A binder for this site on FlhE, a flagellar protein from Gammaproteobacteria, had to satisfy a chemically mixed surface: strands exposing aromatic and aliphatic groups beside carboxylates, bordered by polar loops. Covering greasy patches is favorable, but burying polar groups without partners is costly.

The target sequence: MKKIVKLTTWAAAVLLAQASLAATTDSWTSNKLAPNVVIAQTENSNFYTTPISVPKGALITTVSWDVGLYDNGAAGQFFTVCYARRYTTSYDICYDLTNMRVGSTTLFKGLDAKGQFKITGVLSGGTYPVYPRHRNTITVEYQY

The starting nanobody: EVQLVESGGGLVQAGGSLRLSCVASGISIKYSIMAWYRQPPGNERDWVATILQETTKYADSVKGRFTVSRDNAKNTLYLQMNSLEPEDTATYYCWDLFAKIWGQGTLVTVSS

Predicted starting complex, target first:
Amino acid sequence: MKKIVKLTTWAAAVLLAQASLAATTDSWTSNKLAPNVVIAQTENSNFYTTPISVPKGALITTVSWDVGLYDNGAAGQFFTVCYARRYTTSYDICYDLTNMRVGSTTLFKGLDAKGQFKITGVLSGGTYPVYPRHRNTITVEYQY
Amino acid sequence: EVQLVESGGGLVQAGGSLRLSCVASGISIKYSIMAWYRQPPGNERDWVATILQETTKYADSVKGRFTVSRDNAKNTLYLQMNSLEPEDTATYYCWDLFAKIWGQGTLVTVSS
Repeated sequence: MKKIVKLTTWAAAVLLAQASLAATTDSWTSNKLAPNVVIAQTENSNFYTTPISVPKGALITTVSWDVGLYDNGAAGQFFTVCYARRYTTSYDICYDLTNMRVGSTTLFKGLDAKGQFKITGVLSGGTYPVYPRHRNTITVEYQY
Repeated sequence: EVQLVESGGGLVQAGGSLRLSCVASGISIKYSIMAWYRQPPGNERDWVATILQETTKYADSVKGRFTVSRDNAKNTLYLQMNSLEPEDTATYYCWDLFAKIWGQGTLVTVSS
């Protein structure tokens, strides 16, 4: 009598290997002329509309930026990038760009890639109005 | 309702110190740009200090003497004022730049 006390444990390992399929990644970039600043200590923002081509369910991986300084002699220049969730107008998650005007962050990682961004500058001191020629650039990387 | 309420003002001798507080309610200050201003009697409101997260900037007239800080758990902004001079006499105001609201102010009087 042949007997088959064969235990098969290899099927479970094969199924787990499929869970690591690489996500599709993509990005979008937008730049805008930095805002004119007429009055010190005011919010001056570029608003960046997320492209309609970003898929539903996509999640942010990395946000990067290139933000220029104003050359009007302002001793205090503060910059932020802020995120608003889809279906809200509240930009309530922010990263401080002030000391790294070209850089990247993972602060927004895992948030809905269809949310919106703004980059804000606030100046203290210096001469007004200032009409900058530089552009503020954002790049949003995401996966889906 | 959204409010900023300053406290800690009072009469102090020249060379003394005070700590001002600004308690926010109805909003979080964690991601906002917060500032202190002061209005000397009969004068315009002058910028004193600004804070964004850990980054601070100061007017030249207060550098080295004043320190702005915050406690996010208490939703409170602080101004530590050391080596006070009679010229520091003013009403001190807290400003939340993103919410666009002022506090009511707290009077600081520095006597000789």

Residues are numbered sequentially along each chain, without an antibody numbering scheme. All structures and effects here were computed, and none was checked by experiment. Each mutant was compared with the template, the best design up to that point.

W95V, in CDR3, was predicted to diminish binding sharply. The binder's Trp95 had only grazed FlhE's Gln41, and the valine mutant could not be placed reliably. So slight a contact did not explain the loss.

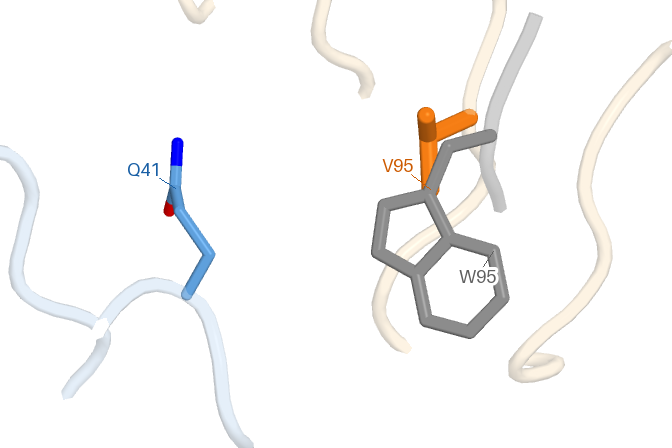
W95V near target Gln41, with the old side chain gray, the new one orange and target residues blue. Only one of the repeated predictions is pictured each time, with dashes for its possible hydrogen bonds; the text goes by what most predictions agree on, which may be fewer bonds.

T55I, in CDR2, had a strongly negative predicted effect. Threonine had rested against the target's Phe78 and Thr98 while hydrogen-bonding to Asp96 and Asn99. Isoleucine lacks the hydroxyl, which may be why no dependable binding mode emerged.

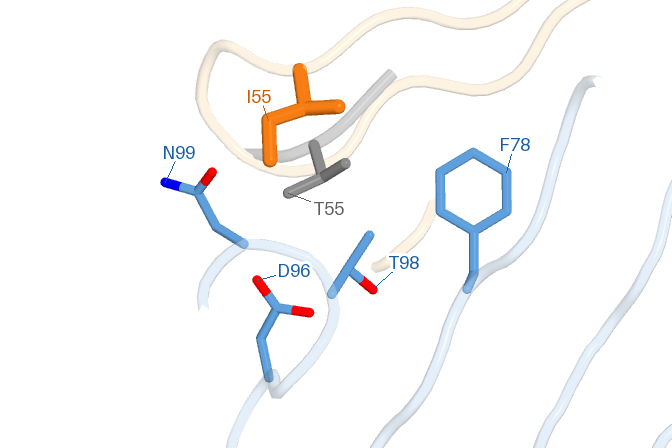
T55I with target Phe78, Asp96, Thr98 and Asn99.

With L52F, T55G and F98Y together, computed binding fell steeply. The binder's Leu52 had covered FlhE's Phe78, Thr80 and Asp96, and its Phe98 had met Glu43. Glycine also removed the hydroxyl at binder position 55, but the complex was too uncertain to apportion blame.

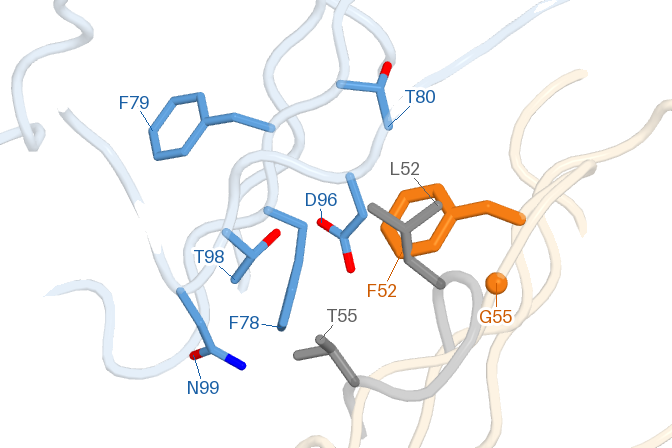
L52F and T55G with target Phe78, Thr80, Asp96 and Asn99.

L97V, in CDR3, came out ahead in the prediction. Leucine had touched the target's Gln41, Glu43 and Val122; valine exchanged Gln41 for Thr42, and the binder's Trp95 gained a hydrogen bond to the Gln41 backbone. A shorter side chain perhaps let CDR3 settle closer. This mutant became the template.

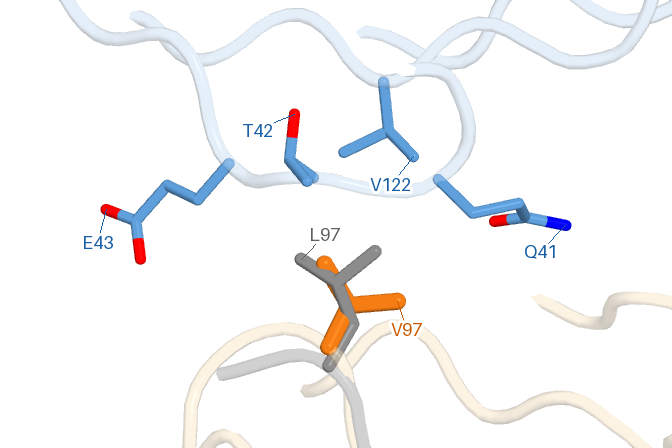
L97V with target Gln41, Thr42, Glu43 and Val122.

K57S, in CDR2, left predicted affinity essentially unchanged. Lysine had lain along FlhE's Gly76 and Phe78, and serine kept only Phe78. Neither the charge nor the reach seemed important, and the template retained lysine.

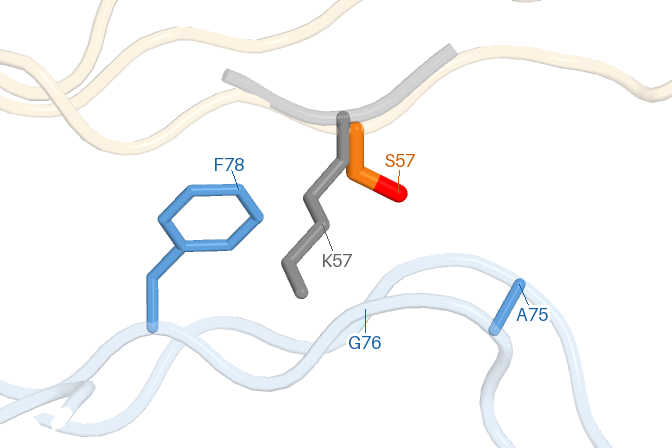
K57S with target Ala75, Gly76 and Phe78.

The combination of Y31M, L52I and F98H came out far behind in the prediction. It altered three places at once: CDR1 against the target's Asp92, Ile93 and Cys94, CDR2 against Phe78 and Asp96, and CDR3 against Glu43 and Thr120. No trustworthy complex resulted, and the cause remained unresolved.

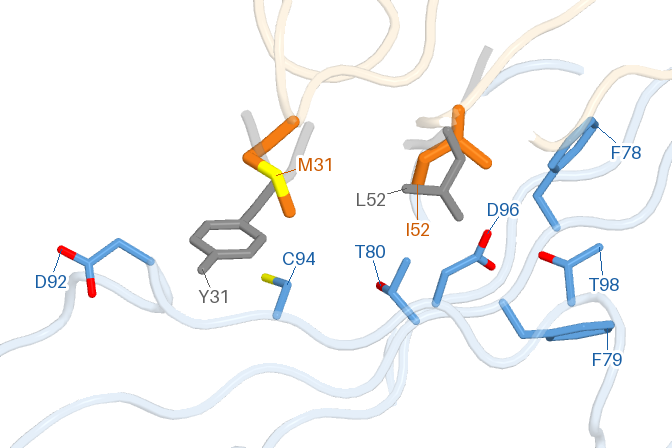
L52I and Y31M with target Phe78, Asp92, Cys94 and Asp96.

For T55Q, predicted affinity was lower. Glutamine still hydrogen-bonded to FlhE's Asn99 but gave up threonine's bond to Asp96 and its contacts with Phe78 and Thr98. Polarity alone was apparently insufficient, and the longer side chain seemed a poor fit.

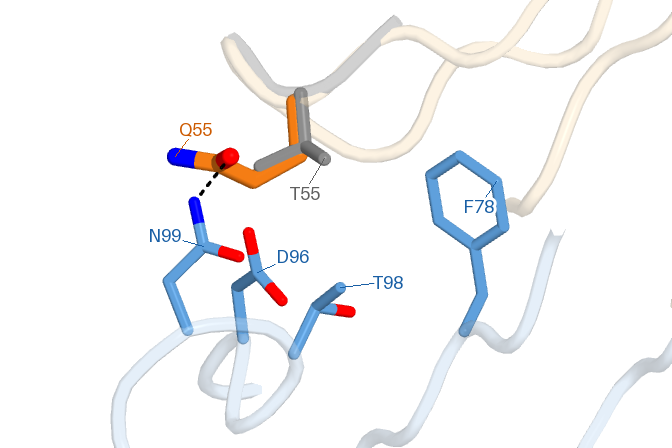
T55Q with target Phe78, Asp96, Thr98 and Asn99.

Computed binding went down with F98L. Phenylalanine had spanned the target's Glu43 and Thr120, whereas leucine reached only Glu43. Although the binder's Trp47 picked up Gly76, its Val97 left Glu43 and its Gln53 lost a hydrogen bond to the Cys94 backbone, suggesting a shift across the interface.

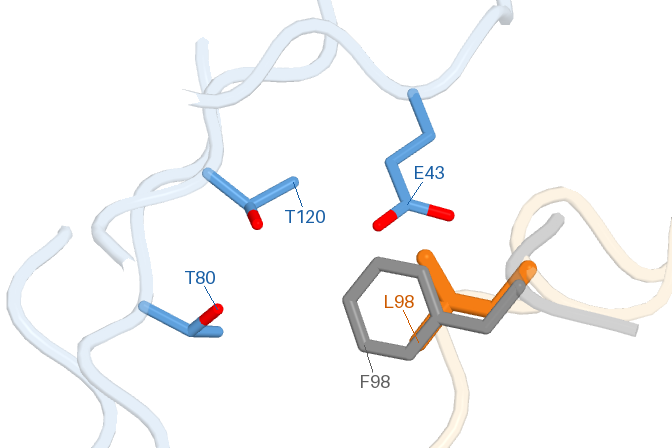
F98L with target Glu43, Thr80 and Thr120.

Y31L, in CDR1, was predicted to boost binding. Tyrosine had lain across FlhE's Asp92, Ile93 and Cys94, yet leucine merely brushed Asp92. The benefit seemed to arise elsewhere: the binder's Trp47 gained contacts with Ala75 and Gly76, and its Thr50 a hydrogen bond to Ser124. Meanwhile its Gln53, Thr55 and Val97 lost their links to Cys94, Asn99 and Glu43, respectively. Removing the ring may have let the nanobody reseat itself, and this mutant became the template.

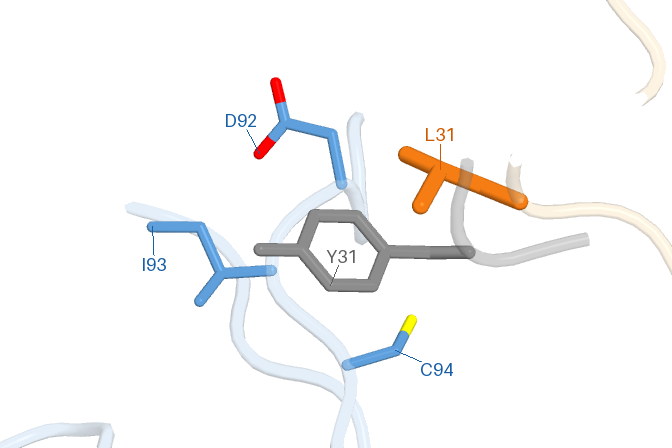
Y31L with target Asp92, Ile93 and Cys94.

Together, W95V, V97S and F98I had a large positive predicted effect. Valine 95 gave up tryptophan's hydrogen bond to the backbone of FlhE's Gln41 but stayed in contact. At binder position 97, serine lost Thr42, kept Gln41 and Val122, and added a hydrogen bond to Gln41 and a main-chain one with Glu43. The new Ile98 still touched Glu43. CDR1 also made fresh contacts, its Leu31 with the target's Asp92, Ile33 with Phe78, and Ala35 with Gln41.

A slimmer CDR3 plausibly allowed closer approach, though no single substitution could be credited. W95V had been damaging alone in the starting design, so context evidently mattered. All three entered the template.

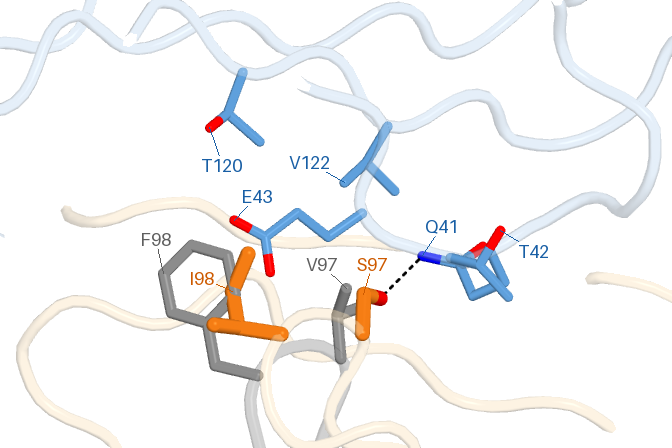
V97S and F98I with target Gln41, Thr42, Glu43 and Val122.

L31K made no appreciable difference to computed binding. Leucine's contacts with the target's Asp92 and Cys94 gave way to a hydrogen bond with the Asp92 backbone, apparently an even trade. Leucine stayed in the template.

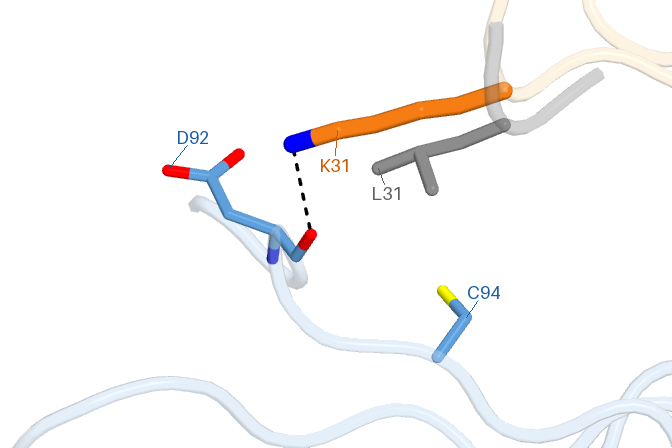
L31K with target Asp92 and Cys94.

Predicted affinity was much lower for T50Q, in CDR2. Threonine had hydrogen-bonded to FlhE's Gln41 and Ser124 while touching Phe78. Glutamine was probably too long for that junction, and the model found no convincing arrangement.

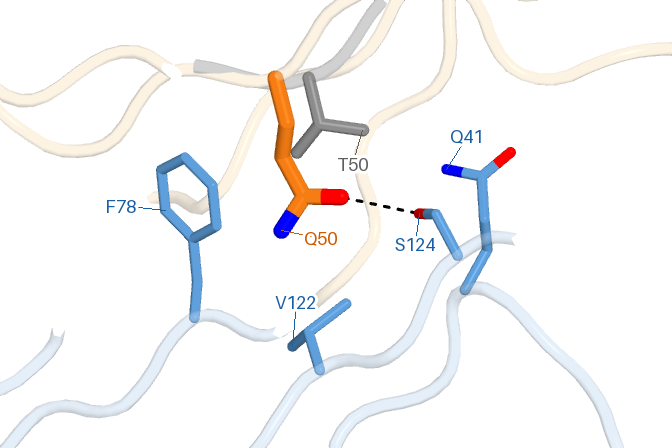
T50Q with target Gln41, Phe78, Val122 and Ser124.

T55W was predicted to diminish binding severely. An indole replaced the small side chain that had fitted against the target's Phe78 and Thr98 and bonded to Asp96. The mutant's placement was uncertain, but crowding and the missing hydroxyl were plausible causes.

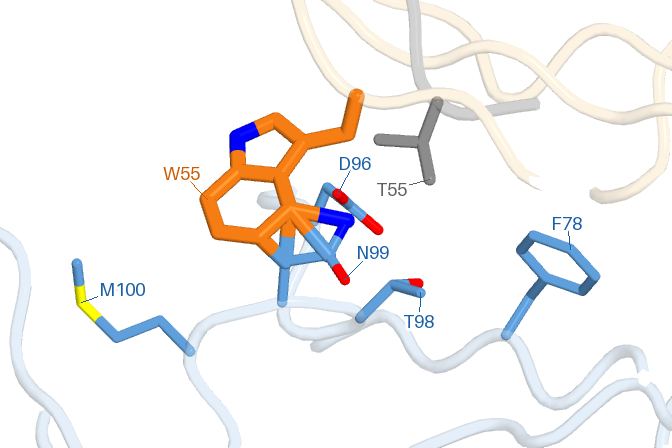
T55W with target Phe78, Asp96, Thr98 and Asn99.

A mutant carrying L52F, T55S and S97N finished well behind in the prediction. CDR2 looked intact: phenylalanine kept leucine's partners, and serine kept threonine's while adding a bond to FlhE's Asn99. The binder's Asn97, however, hydrogen-bonded only to Glu43, losing Gln41, Val122 and the main-chain pairing. Its Ala35 and Tyr37 lost their contact and hydrogen bond, respectively, with Gln41, and its Leu31 left Asp92, although its Ile33 backbone gained a bond to Gln41. This pattern pointed toward S97N without isolating it.

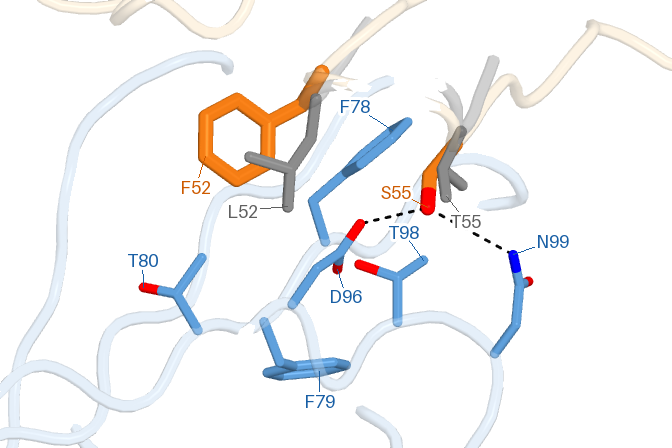
T55S and L52F with target Phe78, Thr80, Asp96 and Asn99.

Computed binding dropped dramatically with S97P, and no credible complex was obtained. Serine had bonded to the target's Gln41 and paired main chains with Glu43. Proline has neither a hydroxyl nor a backbone NH, and its ring could also have distorted CDR3.

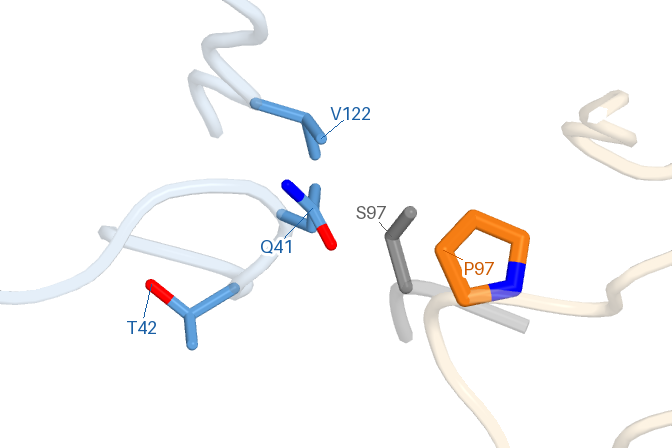
S97P with target Gln41, Thr42 and Val122.

The predicted effect of the reversion L31Y was negative. Leucine had touched FlhE's Asp92 and Cys94; tyrosine kept only Cys94, and the binder's Val95 lost contact with Gln41. Again, the ring seemed to hinder seating elsewhere.

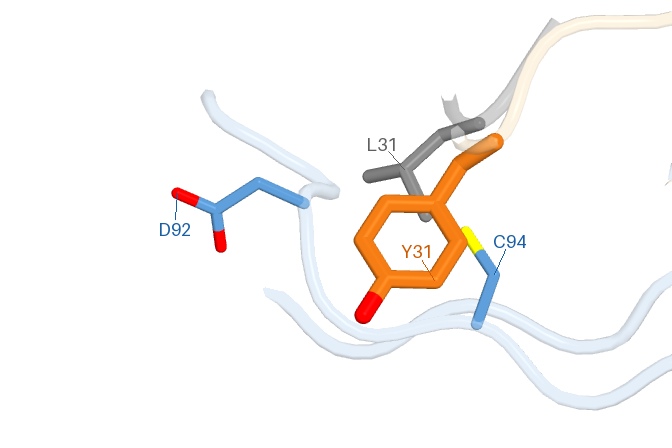
L31Y with target Asp92 and Cys94.

I51Y, L52G and T56P, all in CDR2, together lowered predicted affinity greatly. The binder's Ile51 and Thr56 had only skimmed the target's Phe78, while its Leu52 had covered Phe78, Thr80 and Asp96. With no reliable structure, lost packing could not be distinguished from a deformed loop.

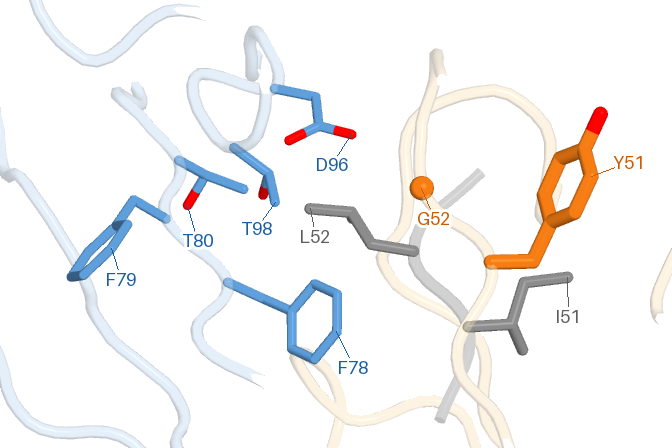
L52G and I51Y with target Phe78, Thr80 and Asp96.

The best design overall carried Y31L, W95V, L97S and F98I. It came out far ahead of the start in the prediction, with a confidently modelled interface.

Its sequence: EVQLVESGGGLVQAGGSLRLSCVASGISIKLSIMAWYRQPPGNERDWVATILQETTKYADSVKGRFTVSRDNAKNTLYLQMNSLEPEDTATYYCVDSIAKIWGQGTLVTVSS

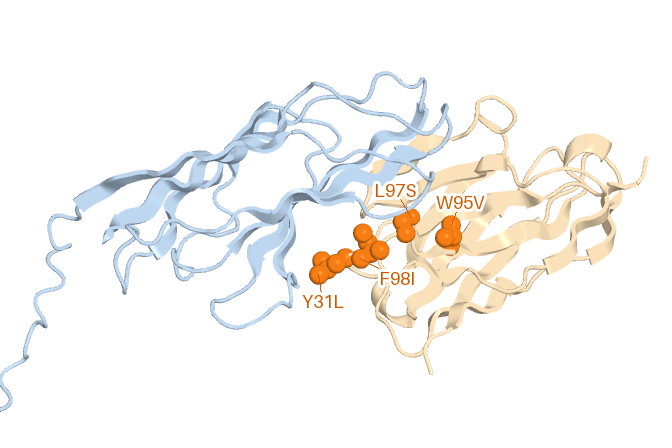
The final complex, with the target pale blue, the binder pale orange and side chains differing from the start as orange spheres.

The predictions favored an interface built around FlhE's Gln41 and Phe78. Gln41 was best served by hydrogen bonds from the binder's Tyr37, Thr50 and Ser97, with small Ala35 and Val95 alongside. Phe78 was surrounded by the binder's Ile33, Thr50, Leu52 and Thr55, while framework Trp47 covered the target's Ala75, Gly76 and Ser124. Compact, hydroxyl-bearing threonine was preferred at binder positions 50 and 55, the latter pairing with FlhE's Asp96. Leucine seemed the safest choice at 52, though it was never varied alone.

In CDR3, the models favored Val95, Ser97 and Ile98 as a set, with the main chain at 97 free to pair with the target's Glu43. Binder position 31 accepted leucine or lysine, and 57 lysine or serine. They argued against tyrosine at 31, proline at 97, larger side chains at 50 or 55, and assuming that a substitution would behave alike in every template.